Mutating a nanobody against the toxin RelE

The target is the bacterial addiction module toxin RelE: MLKIEKGTKYAVVYTKAFLRDFRRLDKSDRYDLQKLHTIIQQLADGEILDASPRHHRLHGDMQGFFECHIQGDWLLVYERREKELILVAQRTGTHSALFG

The starting nanobody, numbered sequentially along the chain: QVQLVESGGGLVQPGGRLRLSCAASGFTGTPSIYQWYRQSPGTERELVAAIFRRLGATDYGDSVKGRFTISRDNAKTTVYLEMNSLKPEDTATYYCSANYRRREYWGRGTQVTVSS

Structure prediction before any mutation:
């Protein structure tokens, strides 16, 4: 079902890399994927997480993307494309799995 | 107890179509991800399509994108792979897979042969 919540500011798009990450995490007992879904919903609703120490802009090879900490070292890497009003879920996983 | 049973395979000419079905039984809840894989002799098993229940998303292998469609019938816990514009390169054993409670379950496969 390719459905987002009615009334969200951004439509959500998932990259192939994100979906591959998601399949990997789904096989592990370390990750409560409901928490990831909640964060994605908040971002799609247009919530700004910039006041949180768990949200910051990425630099270097991933310039233009943001990371958000879901729990501990578990991250969501995302981009909000304001012209298209889409939220792109780019990657998810531990810092070492994504950057290491 | 948990069982995935594929059906709908067969012999078809190039350009033809088939619909594969995967009947899931014995699960006490709903799997989080359903997948179709395929394998030809002498090759590695490859992902053909996946459907992500909670995300409402699908994914496809590059070689089948635009030709194959994965879907699911919630009422019957059946997953489908609609295959159009079939090519000889699509000849393989097709396997249904489901992720449930951190485990991946597999069916026994159904053969698809595309030949003139």

All structures and binding effects here were computed rather than measured.

Round 1 was p.Leu55Phe+p.Arg102Trp, and with this pair the binder was expected to bind far less tightly. In CDR2, Phe55 kept the leucine's contacts with target Tyr14 and Phe22 and also reached Phe18, Leu19 and His37. In CDR3, Trp102 still lay against target Lys27, Ser28 and Asp29 but lacked the arginine's hydrogen bonds to the backbone of Ser28 and Tyr31. Either mutation could have been responsible, and the starting design remained the running best.

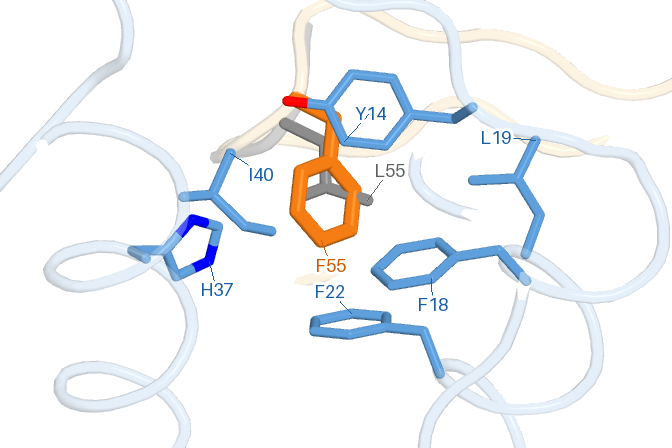
p.Leu55Phe near target Tyr14, Phe18 and Phe22, with the old side chain gray, the new one orange and target residues blue. Throughout, dashed lines are the polar contacts of just the one model drawn; only those that persist from model to model count as bonds in the text.

Round 2 tried p.Arg54Ser+p.Gly56Lys in CDR2. Versus the running best, this variant was probably the stronger binder, and both mutations were carried forward. Arg54 had only grazed target Gln34 and His37, whereas residue 54 as serine made a backbone hydrogen bond to His37. Gly56 had brushed the target's N-terminus, and Lys56 found no steady partner. A smaller residue at 54 may have let the loop settle, though the pair wasn't separated.

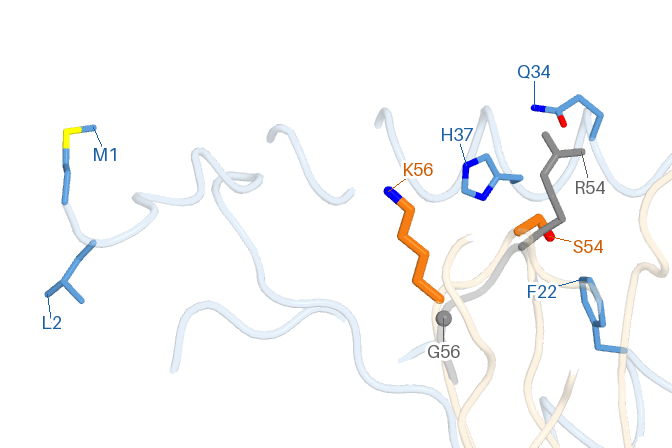
p.Arg54Ser+p.Gly56Lys with target Met1, Leu2, Gln34 and His37.

In round 3's p.Ala57Val variant, predicted recognition of the target was about equal to that of the running best. This CDR2 position rested on target Tyr14 as either residue, so the extra methyl groups found no new partner. Binder Tyr37 lost a hydrogen bond to target Arg23, and the valine was set aside.

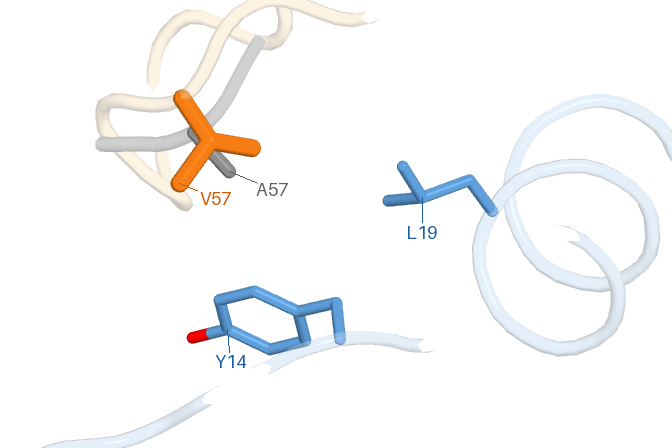
p.Ala57Val beside target Tyr14 and Leu19.

Round 4's p.Ser32Arg+p.Leu55Phe variant, modelled with the target, was seemingly a weaker binder. In CDR1, Arg32 replaced the serine's hydrogen bond to target Asp26 with salt bridges to Asp26 and Asp29 and a contact with Leu33, while Phe55 added target Phe18. However, binder Ala57 left target Tyr14, Asn99 lost its bond to Asp26, and Arg102 left Lys27. The bulkier pair may have pushed its neighbours out of position.

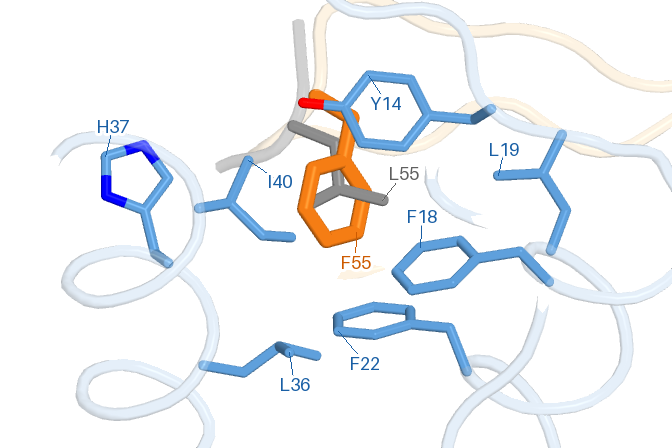
p.Leu55Phe among target Tyr14, Phe18, Leu19 and Phe22.

With p.Ile33Asp+p.Ser54Leu in round 5, the binder was expected to bind less tightly. Ile33 in CDR1 had nestled against target Phe22, Arg23 and Asp26. The aspartate gave up that packing and put a negative charge next to Asp26, a plausible source of repulsion. Leu54 kept the backbone bond to target His37 and gained contacts with Leu33, Gln34 and His37, so I suspect the aspartate more.

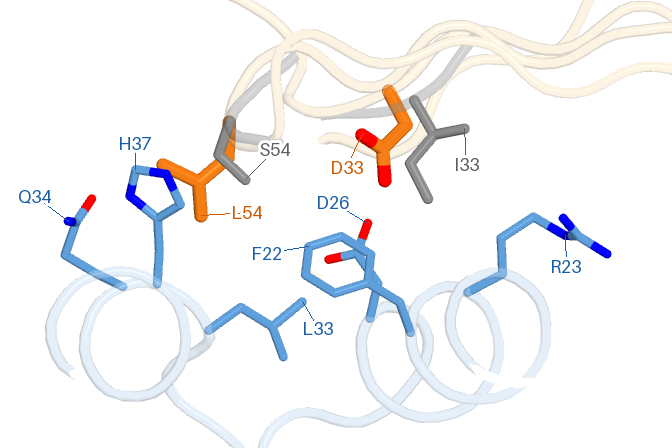
p.Ile33Asp+p.Ser54Leu with target Phe22, Asp26, Gln34 and His37.

Round 6 brought p.Ser32His+p.Phe52Trp, probably a weaker binder than the running best. His32 touched target Phe22, Asp26 and Leu33 but lacked the serine's hydrogen bond. In CDR2, Trp52 stayed on target Leu19 and Phe22 and bonded to the Leu19 backbone, but lost Arg23. Binder Tyr60 also lost its backbone bond to target Lys16, which now had binder Lys65 nearby, suggesting that the larger rings had shifted the fit.

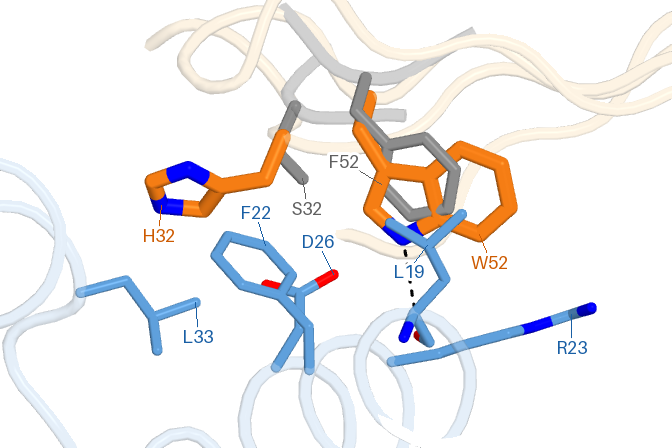
p.Ser32His+p.Phe52Trp with target Leu19, Phe22, Arg23 and Asp26.

In round 7's p.Ile33Asp+p.Ser54Trp variant, predicted recognition was far poorer than in the running best. The complex could not be modelled reliably, so there were no new contacts to read. Asp33 again put an acid where isoleucine had met target Phe22 and Asp26, and tryptophan may have been too large for the spot by target His37.

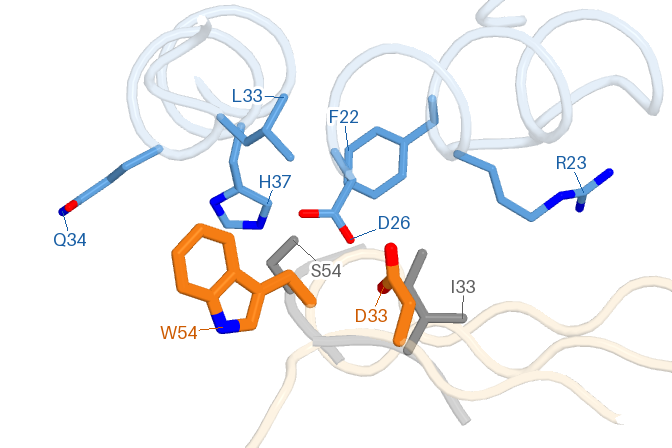
p.Ile33Asp+p.Ser54Trp with target Phe22, Asp26, Leu33 and His37.

Round 8's p.Phe52Trp+p.Arg102Glu variant was seemingly a much weaker binder, again without a dependable binding mode. Phe52 had covered target Leu19, Phe22 and Arg23, and Arg102 had lain along Lys27 to Asp29. Glutamate could be repelled by target Asp29, but Trp52 had already appeared in a losing pair, so the cause stayed open.

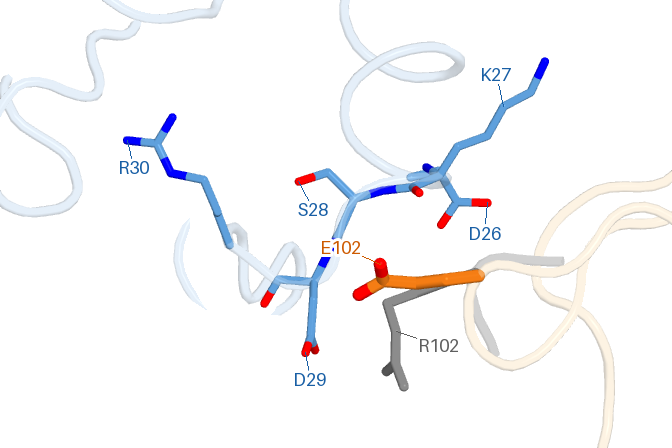
p.Arg102Glu, laid onto the earlier design's pose, near target Asp26, Lys27 and Asp29.

With p.Arg102Ala alone in round 9, the binder was expected to bind about as tightly, and the running best stayed. Alanine still touched target Ser28 and Asp29 but not Lys27. Binder Ser32 and Asn99 lost their hydrogen bonds to target Asp26 and Glu104 lost its salt bridge to Lys27, while Asn99 settled against both of those target residues. Apparently this edge could rearrange and manage without the arginine.

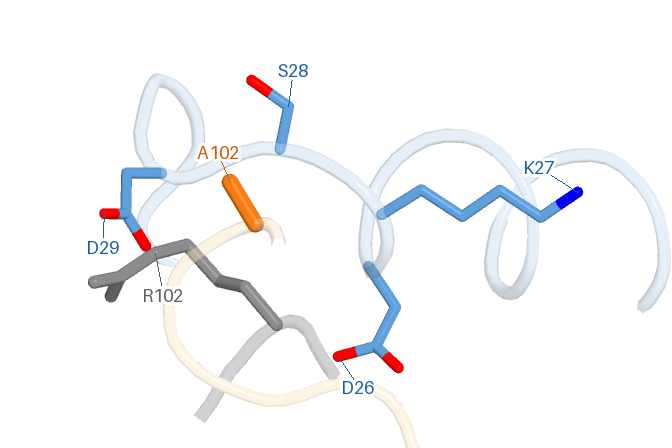
p.Arg102Ala beside target Lys27, Ser28 and Asp29.

Round 10 tested p.Phe52Ile+p.Glu104Asp, probably a far weaker binder than the running best. Ile52 held on to target Leu19 and Phe22 but not Arg23, and Asp104 in CDR3 preserved the salt bridge to target Lys27. Binder Ser32 and Asn99 lost their bonds to target Asp26, as did Tyr37 to Arg23. The Asp26 bonds had gone harmlessly in round 9, so the missing aromatic ring is a reasonable but unproven suspect.

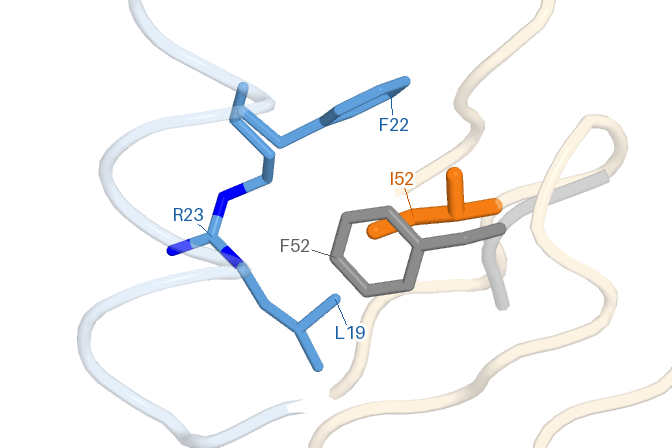
p.Phe52Ile against target Leu19, Phe22 and Arg23.

In round 11's p.Asp59Thr variant, predicted recognition was far poorer, and no convincing complex emerged. Asp59 in CDR2 had formed a salt bridge with target Lys16 and leaned on Leu19. Threonine is neutral and cannot replace that ion pair. Since nothing else was mutated, this was good evidence that the aspartate anchored the modelled interface.

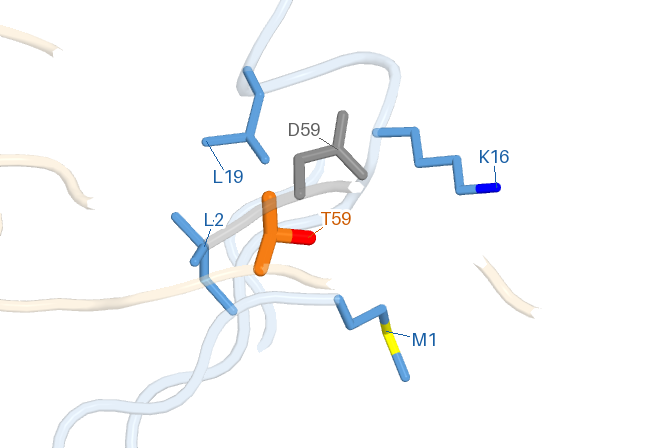
p.Asp59Thr near target Lys16 and Leu19.

Round 12's p.Arg102Ser+p.Glu104Gln variant was seemingly no different as a binder, and wasn't kept. Ser102 exchanged the arginine's packing for hydrogen bonds with target Asp29, while Gln104 gave up the salt bridge to target Lys27 and found no lasting replacement. Unless the changes offset each other, that salt bridge mattered much less than the one made by binder Asp59.

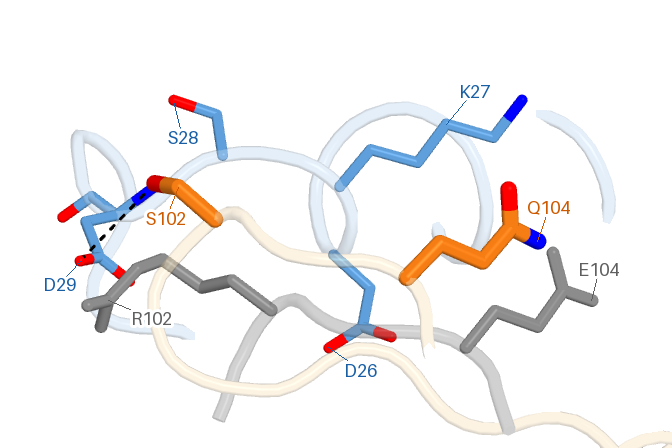
p.Arg102Ser+p.Glu104Gln with target Lys27, Ser28 and Asp29.

With p.Leu55Tyr+p.Asn99Tyr in round 13, the binder was expected to bind far less tightly, and its placement was too uncertain to interpret. Leu55 had sat against target Tyr14 and Phe22, and Asn99 in CDR3 had hydrogen-bonded to target Asp26. A large ring might have crowded either site.

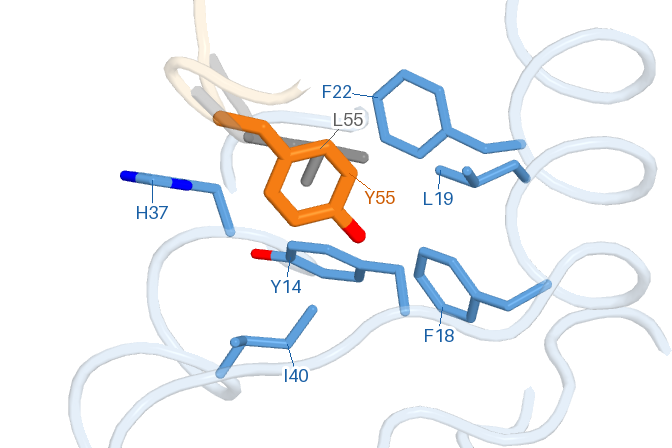
p.Leu55Tyr, laid onto the earlier design's pose, among target Tyr14, Phe18 and Phe22.

Round 14 was p.Ser54Phe+p.Leu55Thr, probably a much weaker binder than the running best. Phe54 reached target Leu33, Gln34 and His37 and kept the backbone bond, but the shorter, more polar Thr55 retained only target Tyr14 and lost Phe22. Binder Ile33 and Asn99 also came away from target Asp26. Lost hydrophobic cover at 55 could explain this, as could excess bulk at 54.

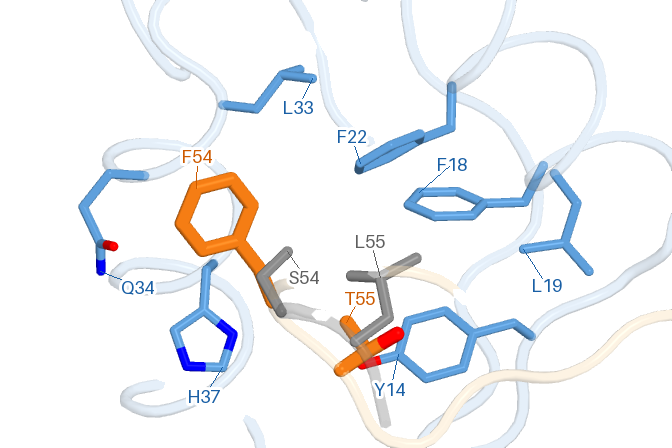
p.Ser54Phe+p.Leu55Thr with target Tyr14, Phe22, Gln34 and His37.

In round 15's p.Ala57Val+p.Arg102Lys variant, predicted recognition was improved, and it became the running best. Val57 stayed on target Tyr14. Lys102 kept Ser28 and Asp29, left Lys27, and hydrogen-bonded to the target backbone at Ser28 and Tyr31, as arginine had in the starting design but no longer did. Binder Ser54 lost its bond to target His37. Valine alone had been neutral, so the gain probably came from lysine's amino group meeting those backbone carbonyls, perhaps with the valine's help.

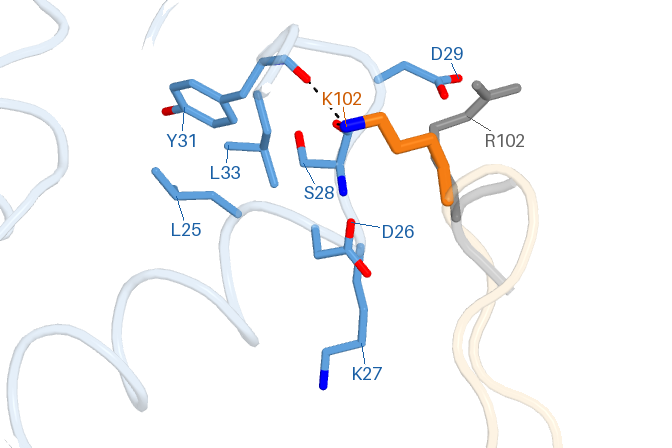
p.Arg102Lys beside target Ser28, Asp29 and Tyr31.

Round 16's p.Asn99Gly variant was seemingly a weaker binder in the model. Glycine barely reached target Asp26, to which the asparagine had hydrogen-bonded, and farther away binder Asp62 lost a salt bridge to target Lys16. The bond to Asp26 had been dispensable in round 9, so losing the whole side chain and loosening CDR3 may have been the greater cost.

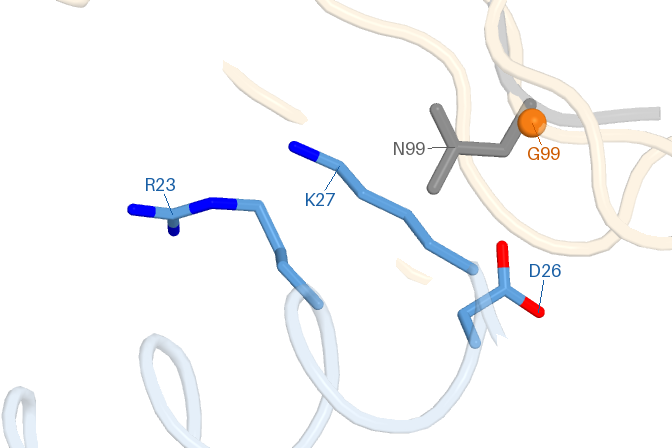
p.Asn99Gly near target Arg23, Asp26 and Lys27.

With p.Lys56Gln in round 17, the binder was expected to bind just about as tightly, and lysine stayed. Neither side chain had a persistent contact with the target. The positive charge therefore seemed unimportant here, which also hinted that round 2's gain had not depended on it.

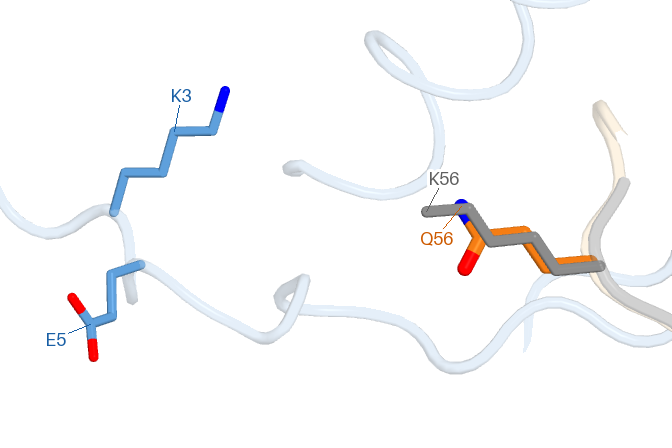
p.Lys56Gln near target Lys3 and Glu5.

Round 18 tried p.Ser32Lys+p.Ile33Pro, probably a far weaker binder than the running best, with no trustworthy model of the complex. The pair removed both the serine that bonded to target Asp26 and the isoleucine that met Phe22, Arg23 and Asp26. Lysine might have suited the nearby acid, but proline restricts the backbone and could have distorted CDR1.

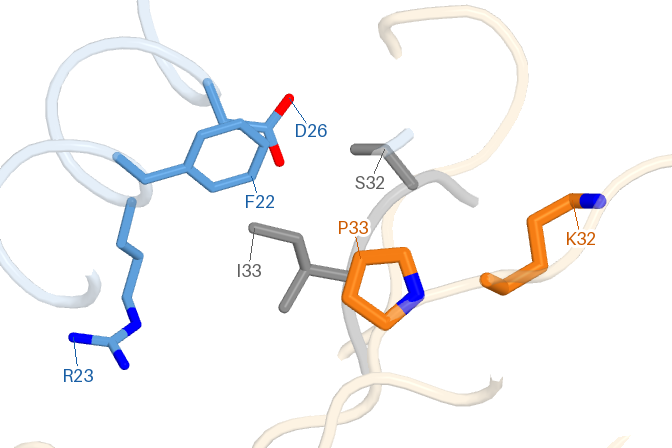
p.Ser32Lys+p.Ile33Pro with target Phe22, Arg23 and Asp26.

In round 19's p.Ser54Ile variant, predicted recognition was improved over the running best, and the mutation was kept. Serine had by now been only skimming target Phe22 and His37. Isoleucine fitted against Phe22, Gln34 and His37, and the backbone bond to His37 returned. Binder Lys56 also reached target Glu5, and Val57 reached Ile4 and Glu5. The branched hydrophobic side chain probably filled a gap and seated CDR2 more closely.

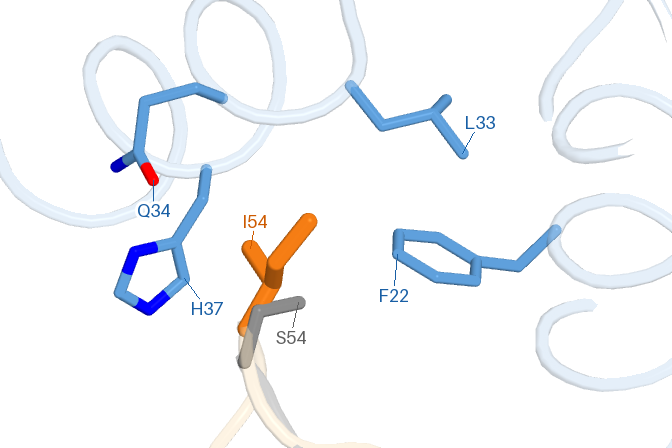
p.Ser54Ile among target Phe22, Leu33, Gln34 and His37.

That made the overall best design p.Arg54Ile+p.Gly56Lys+p.Ala57Val+p.Arg102Lys, with a confidently modelled interface and far better predicted binding than the start: QVQLVESGGGLVQPGGRLRLSCAASGFTGTPSIYQWYRQSPGTERELVAAIFRILKVTDYGDSVKGRFTISRDNAKTTVYLEMNSLKPEDTATYYCSANYRKREYWGRGTQVTVSS

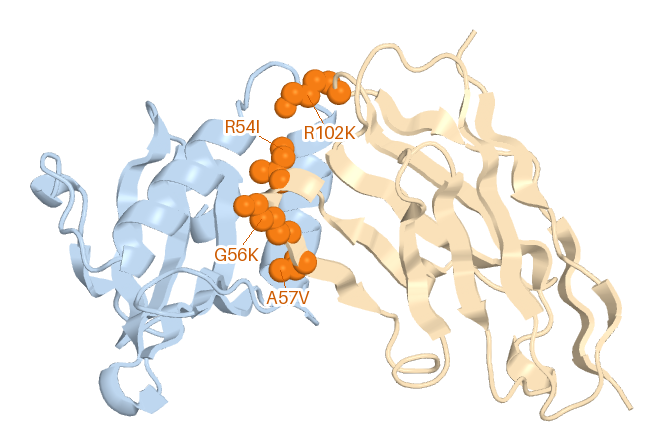
The whole final complex, with the target pale blue, the binder pale orange and side chains that differ from the start as orange spheres.

The predictions favored well-fitted hydrophobic cover of target Tyr14, Leu19, Phe22 and His37, supplied by binder Ile33, Phe52, Ile54, Leu55 and Val57. Isoleucine at 54 had direct support from a single mutation. The case for keeping Ile33, Phe52 and Leu55 rested on paired mutations, though every variant that replaced one of them fared worse.

Around that core, the models favored aspartate at binder 59 to pair with target Lys16, and the small polar Ser32 and Asn99 facing target Asp26. Lysine at binder 102 appeared to suit the target backbone at Ser28 and Tyr31, although small residues were tolerated there. The charges at binder 56 and 104 seemed optional.

The predictions argued against removing the acid at 59 or the side chain at 99. More tentatively, they disfavored acids at 33 or 102, proline at 33, bulky residues at 32, and larger aromatic rings at 52, 54, 55, 99 or 102. Bigger side chains often touched more of the target in variants that were still predicted to bind worse, so an added contact is worth judging by what it displaces.